Client: What is the starting design, and how does it sit on its target?

Consultant: It is an 80-residue helical minibinder, and the predictions give it no settled place on the target, a gene transfer agent family protein from Hyphomicrobiales. All structures and binding effects here are computed, not measured.

Client: The target sequence is: MANRYRGEASLETPDGALTLRLSLDALARLETAFNVETLGALTETLVGGDLTAHQLQTVLLEALVAGGDVDRPKAEARLRQIGTPLTLRQAYVDLMRATFAP

The binder starts as: MSYEDFREWVRFFILFLKFVFRGLRKKFPDSEEVERDYRIFKKIESYFENNPNLSEEELDELFKMQSELFEKAMRFLQEN

The predicted pose of the binder on its target:
Amino acid sequence: MANRYRGEASLETPDGALTLRLSLDALARLETAFNVETLGALTETLVGGDLTAHQLQTVLLEALVAGGDVDRPKAEARLRQIGTPLTLRQAYVDLMRATFAP
Amino acid sequence: MSYEDFREWVRFFILFLKFVFRGLRKKFPDSEEVERDYRIFKKIESYFENNPNLSEEELDELFKMQSELFEKAMRFLQEN
Repeated sequence: MANRYRGEASLETPDGALTLRLSLDALARLETAFNVETLGALTETLVGGDLTAHQLQTVLLEALVAGGDVDRPKAEARLRQIGTPLTLRQAYVDLMRATFAP
Repeated sequence: MSYEDFREWVRFFILFLKFVFRGLRKKFPDSEEVERDYRIFKKIESYFENNPNLSEEELDELFKMQSELFEKAMRFLQEN
């Protein structure tokens, strides 16, 4: 019996939809980006509910790269193009739901 | 996804829910619903920790139980 997990959300852009995915590799990169040393500390940061717009952008950047539709420079450009605090928060919520309640 | 990656993902989800319930219990200390769901979470955590050789089927079952608990938590926050 195969046991599979996908956890993909979609980020809408003027140029089309892009895949968001929270991979284990993305989590490792987020530990570095948030300057934390453990998965527990990263998880506490992600759940704490007071992420800044910059922190939301960072999470979504790593999720776009892990999603695989765009490379990092293009992912950064797309986030600058659409990055209002409300849009980023909605995409973050969508990502968490896809990750943990697919 | 490999078995080892999936097992690590289930462990990450347990850590994620641990902090979700820590926050919920602080914000809503008198909620019977939060405490009931927290007890379910503790059972999931204990089962995972006490059984290092869970099958893929058992890990999938744990993941589904965690997902249901996460959805309950999100619905609770939306309603309160």

What does Glu56Ala+Glu71Lys do to it?

Consultant: Predicted affinity falls. Both mutations remove negative charge from helix 3, but with no reliable pose before or after, contacts cannot explain the loss.

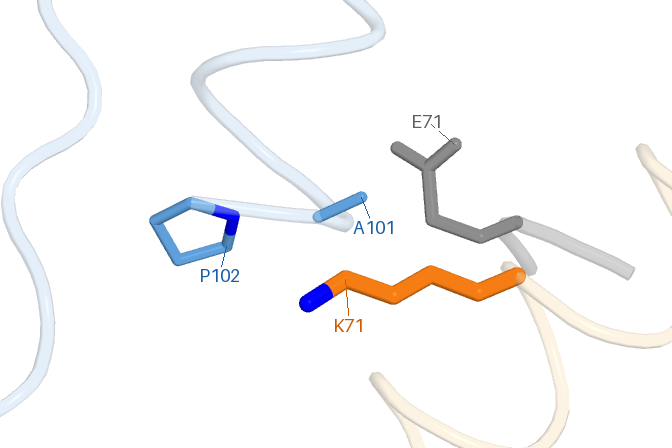
Glu71Lys near target Ala101 and Pro102, with the old side chain gray, the new one orange and target residues blue. Here and below, any dashes link polar atoms that lie close in one sampled model; the text counts only contacts that most of the models share.

Client: And Asp5Phe?

Consultant: It is predicted to bind worse. An aromatic ring replaces an acid in helix 1, and the pose stays uncertain.

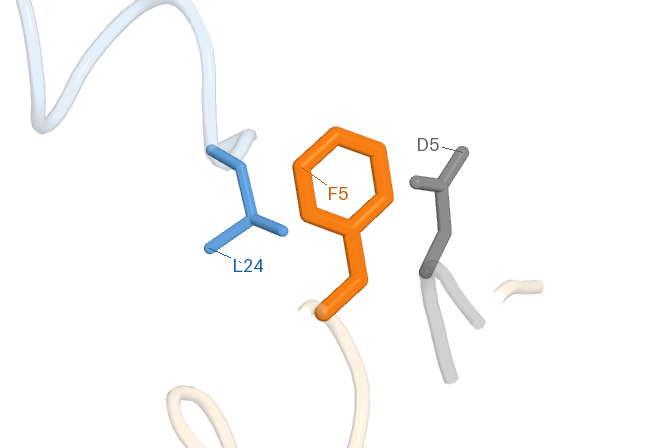
Asp5Phe near target Leu24.

Client: What about Gln78Glu?

Consultant: Predicted affinity rises, and this becomes the working design. A defined pose appears, with Glu78, at the end of helix 3, forming a salt bridge to target Arg97. A charge pair unavailable to neutral glutamine plausibly helps position the binder.

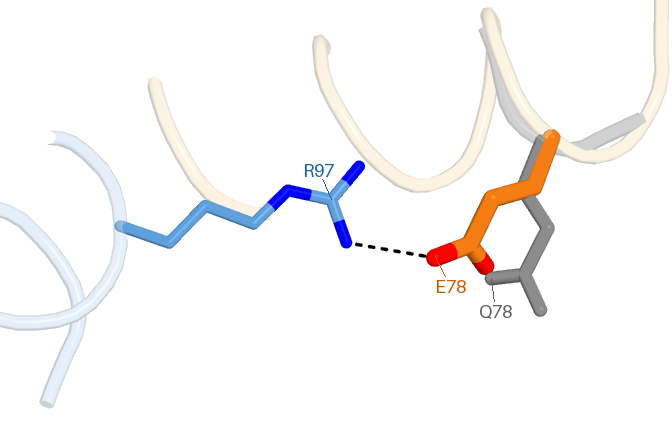
Gln78Glu with target Arg97, the old binder laid onto the new pose.

Client: How does Glu71Tyr fare?

Consultant: It is predicted to impair binding, so it is dropped. Glu71 only grazes target Ala101, and with tyrosine the pose becomes uncertain again, leaving no contacts to interpret.

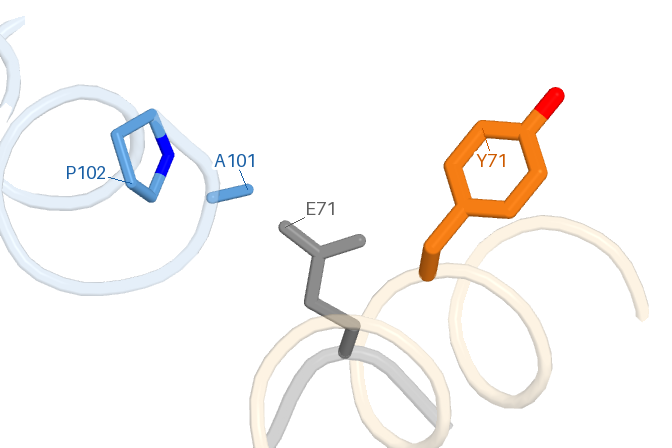
Glu71Tyr near target Ala101 and Pro102.

Client: And Phe16Trp+Phe63Trp?

Consultant: A large predicted gain, and both join the working design. In helix 1, Trp16 keeps phenylalanine's contacts with target Thr43, Leu46, Met96 and Phe100 and adds Val47. In helix 3, Trp63 reaches target Phe100, where Phe63 has no lasting contact. The larger rings probably cover this hydrophobic surface better, though their contributions cannot be separated.

The pose also shifts. Binder Trp9 gains target Leu22 and Ser23, Phe12 trades target Leu24 and Glu31 for Leu39, and Arg11 loses its salt bridge to target Glu31.

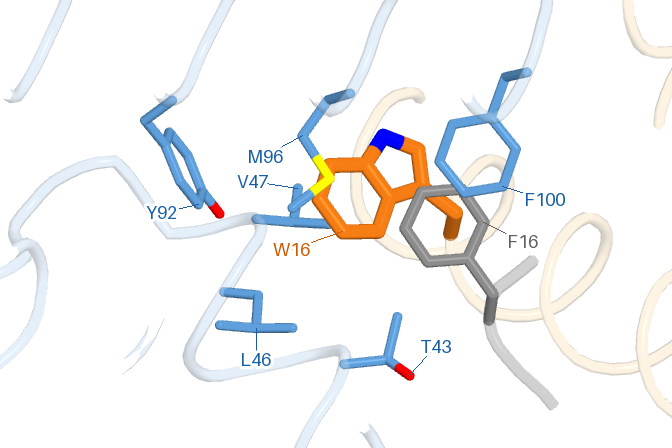
Phe16Trp among target Thr43, Leu46, Val47, Tyr92, Met96 and Phe100.

Client: What happens with Asp5Glu+Glu71Ser?

Consultant: Predicted affinity falls sharply. Glu5 rests against target Leu24 just as aspartate does, while Ser71 hardly reaches target Ala101, which glutamate now lies against. The shorter side chain may cost packing, but it is not tested alone.

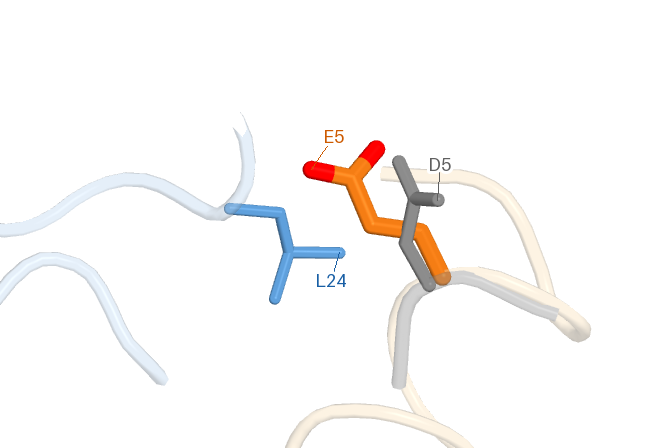
Asp5Glu beside target Leu24.

Client: Phe6Trp+Leu15Ile+Glu56Ile?

Consultant: That is predicted to bind much worse. Position 6 stays against target Arg4. Ile15, in helix 1, keeps target Leu39 and Thr43 but loses Gly40, perhaps because it branches closer to the backbone than leucine. Ile56 gives up glutamate's contact with target Met1 and its salt bridge to Arg4. Either loss could matter.

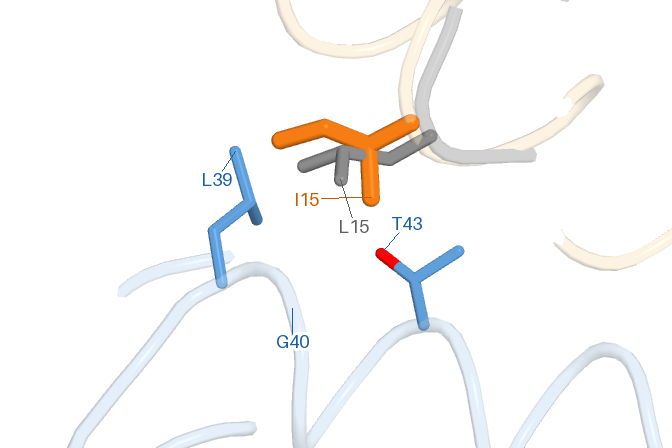
Leu15Ile beside target Leu39, Gly40 and Thr43.

Client: How about Ser67Asn+Glu71Gln, both in helix 3?

Consultant: The predicted loss is large. Ser67 hydrogen-bonds to the backbone of target Phe100, whereas asparagine merely brushes that region, and Gln71 loses target Ala101. Binder Trp63 and Phe70 also come away from target Phe100 and Arg97, respectively. This close approach may need a small polar side chain at 67.

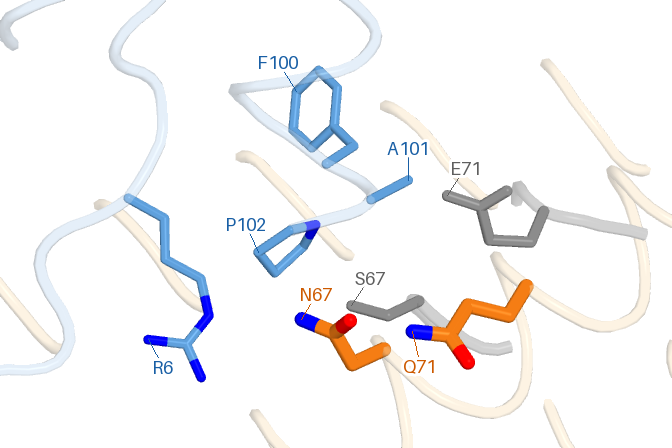
Ser67Asn and Glu71Gln near target Arg6, Phe100, Ala101 and Pro102.

Client: And Phe13Leu+Trp16Phe?

Consultant: Predicted affinity drops, so the working design stands. Leu13 keeps target Phe100 and adds Thr99, but the smaller ring at 16 no longer reaches target Leu46. Binder Phe12 and Trp63 also stop packing against target Phe100, although Trp63 finds new contacts around it. The hydrophobic patch seems less well filled.

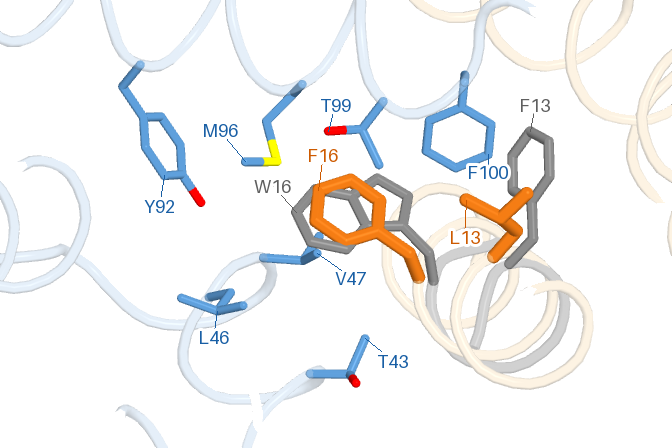
Trp16Phe and Phe13Leu among target Thr43, Leu46, Val47, Tyr92, Met96, Thr99 and Phe100.

Client: What does Glu8Lys+Phe13Leu+Glu71Tyr give?

Consultant: It is predicted to improve binding, and all three enter the working design. Lys8 and Leu13 keep their predecessors' contacts with target Leu24 and Phe100, respectively. Tyr71 still touches target Ala101, but also lies against Arg97 and hydrogen-bonds to its backbone, using both ring and hydroxyl. Binder Trp63 gains a hydrogen bond to the backbone of target Ala101, and both it and Ser67 pack against target Pro102.

Client: Why does Glu71Tyr fare differently here?

Consultant: Perhaps it needs the pose that comes with the tryptophans, though its companion mutations may instead supply the gain.

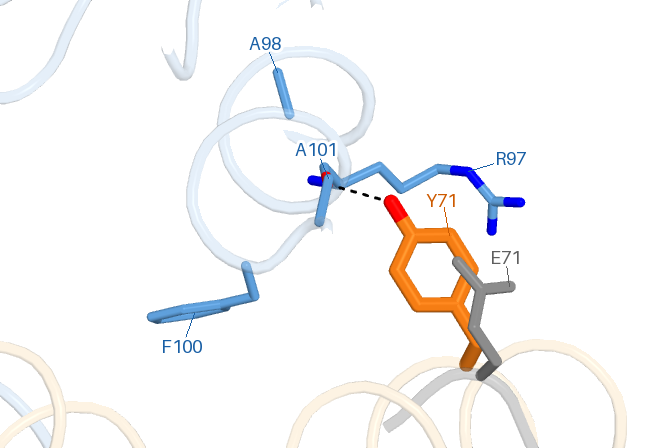
Glu71Tyr beside target Arg97, Ala98, Phe100 and Ala101.

Client: What about Asp5Val+Arg11Leu+Trp63Phe?

Consultant: Predicted affinity falls steeply. Val5 stays on target Leu24, and Leu11 loses only a glancing contact with target Leu39. Phe63 touches target Tyr5, Ala101 and Pro102 but leaves Phe100 and, lacking tryptophan's ring NH, cannot donate the hydrogen bond to Ala101. That is a plausible cause, though not an isolated one.

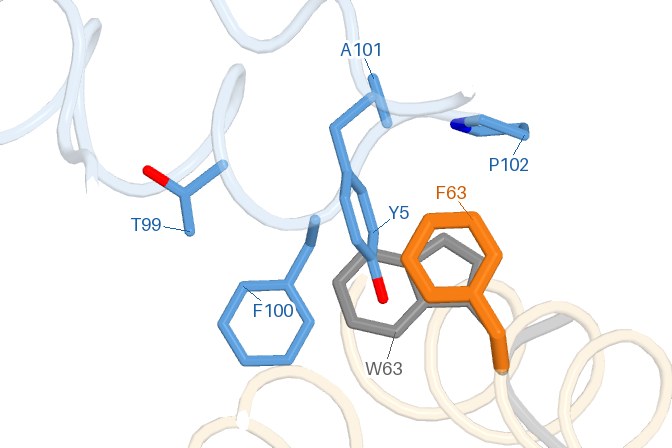
Trp63Phe near target Tyr5, Thr99, Phe100, Ala101 and Pro102.

Client: Leu15Glu+Phe70Tyr?

Consultant: This candidate is predicted to bind worse. Glu15 keeps target Thr43 but loses Leu39 and Gly40, while Tyr70, in helix 3, keeps target Arg97 and Phe100 but loses Met96. Both bring polar groups to largely nonpolar contacts, which probably suits neither spot.

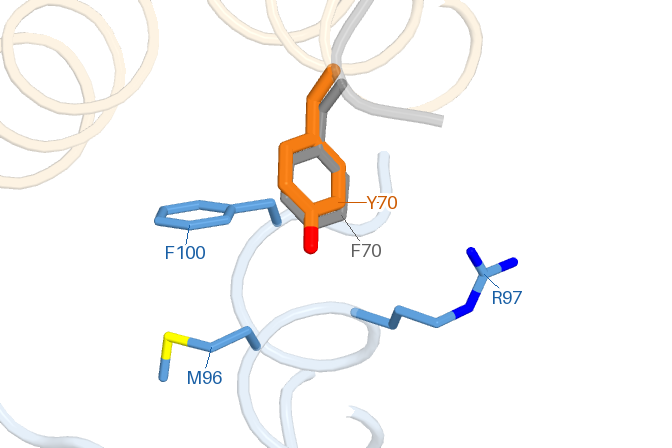
Phe70Tyr beside target Met96, Arg97 and Phe100.

Client: And Lys72Ala on its own?

Consultant: A large predicted loss, which direct contacts do not explain: neither side chain at this helix 3 position steadily touches the target. The effect may be indirect, since helix 1 rearranges. Binder Phe12 leaves target Thr43 and Phe100, and Leu15 trades target Leu39 for Val36.

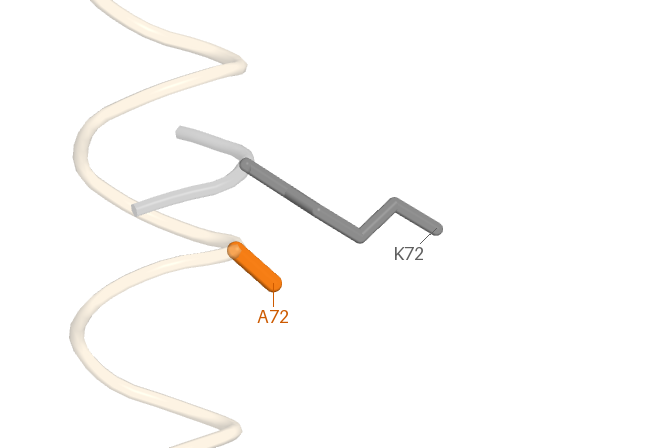
Lys72Ala, with no target residue close enough to be drawn.

Client: How does Arg11Glu+Glu32Lys+Lys64Gly do?

Consultant: It is predicted to impair binding severely. Position 11 only skims target Leu39 either way, and neither 32, in helix 2, nor 64 has a lasting target contact. Glycine may loosen helix 3, which would fit neighboring Trp63 losing its hold on target Phe100 and Ala101.

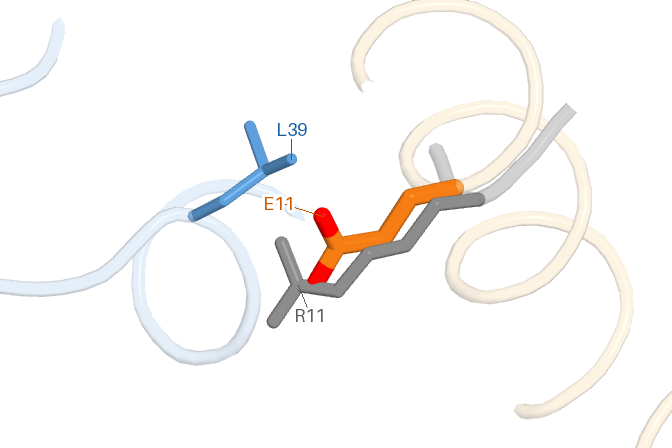
Arg11Glu near target Leu39.

Client: What about Leu13Phe+Trp16Phe+Trp63Phe?

Consultant: Predicted affinity falls a long way. Phe13 keeps target Phe100, but Phe16 loses target Leu46, and Phe63 loses target Phe100 and the hydrogen bond to Ala101. This agrees with the other candidates that swap either tryptophan for phenylalanine, suggesting that ring size matters.

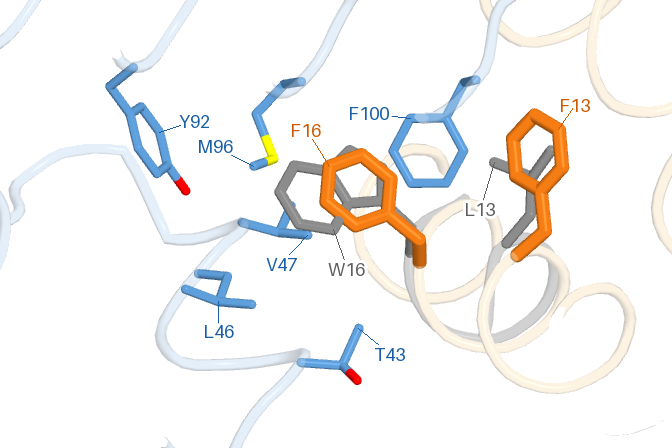
Trp16Phe and Leu13Phe among target Thr43, Leu46, Val47, Tyr92, Met96 and Phe100.

Client: And Val20Met+Arg22Tyr+Phe70Leu?

Consultant: The predicted loss is large. Met20, like valine, scarcely touches target Val47. Tyr22, in helix 1, forfeits arginine's salt bridge to target Glu44, and Leu70 keeps target Phe100 but loses Met96 and Arg97. The lost charge pair and the lost ring may both contribute.

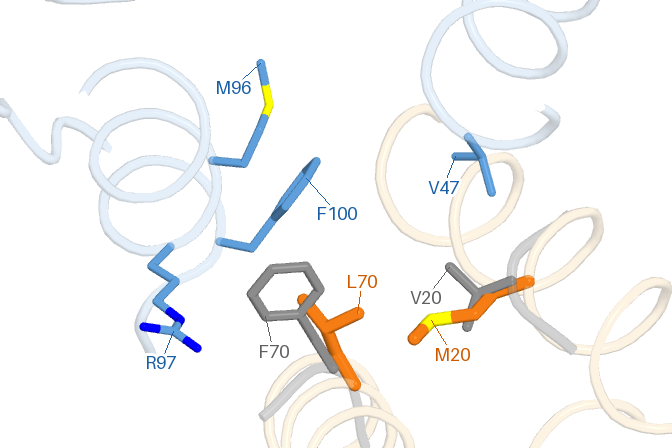
Phe70Leu and Val20Met near target Val47, Met96, Arg97 and Phe100.

Client: Which design comes out best overall?

Consultant: The one carrying Glu8Lys+Phe13Leu+Phe16Trp+Phe63Trp+Glu71Tyr+Gln78Glu. It has a confidently modelled interface and is predicted to bind far better than the start.

Its sequence is: MSYEDFRKWVRFLILWLKFVFRGLRKKFPDSEEVERDYRIFKKIESYFENNPNLSEEELDELWKMQSELFYKAMRFLEEN

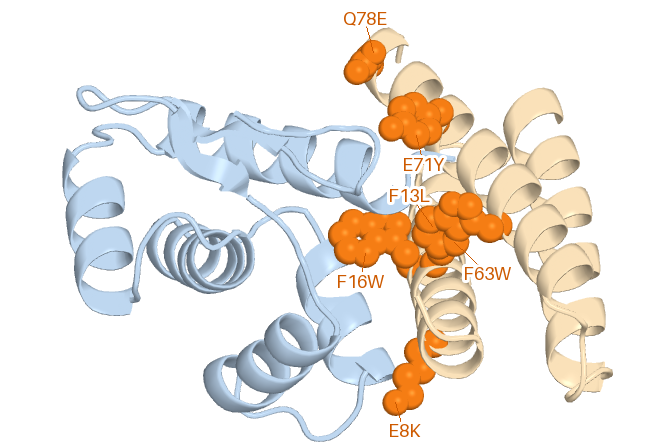
The whole final complex, with the target pale blue, the binder pale orange and side chains that differ from the start as orange spheres.

Client: So what does this target want from a binder?

Consultant: The predictions favor a hydrophobic face on helices 1 and 3, gathered around target Phe100. In helix 1, Trp9, Phe12, Leu13, Leu15, Trp16 and Phe19 supply the nonpolar surface, with tryptophan at 16 reaching target Leu46. In helix 3, they favor tryptophan at 63, a small serine at 67, phenylalanine at 70 and, in this pose, tyrosine at 71, combining ring packing with hydrogen bonds to the target's backbone. At the edges, binder Arg22 and Glu78 pair with target Glu44 and Arg97.

The changes to avoid, mostly judged from combined mutations, are smaller side chains at 16, 63 or 70, polar groups at 15 or 70, extra bulk at 67 and breaking those salt bridges. Positions away from the interface also need care, since Lys72Ala alone brings a large predicted loss.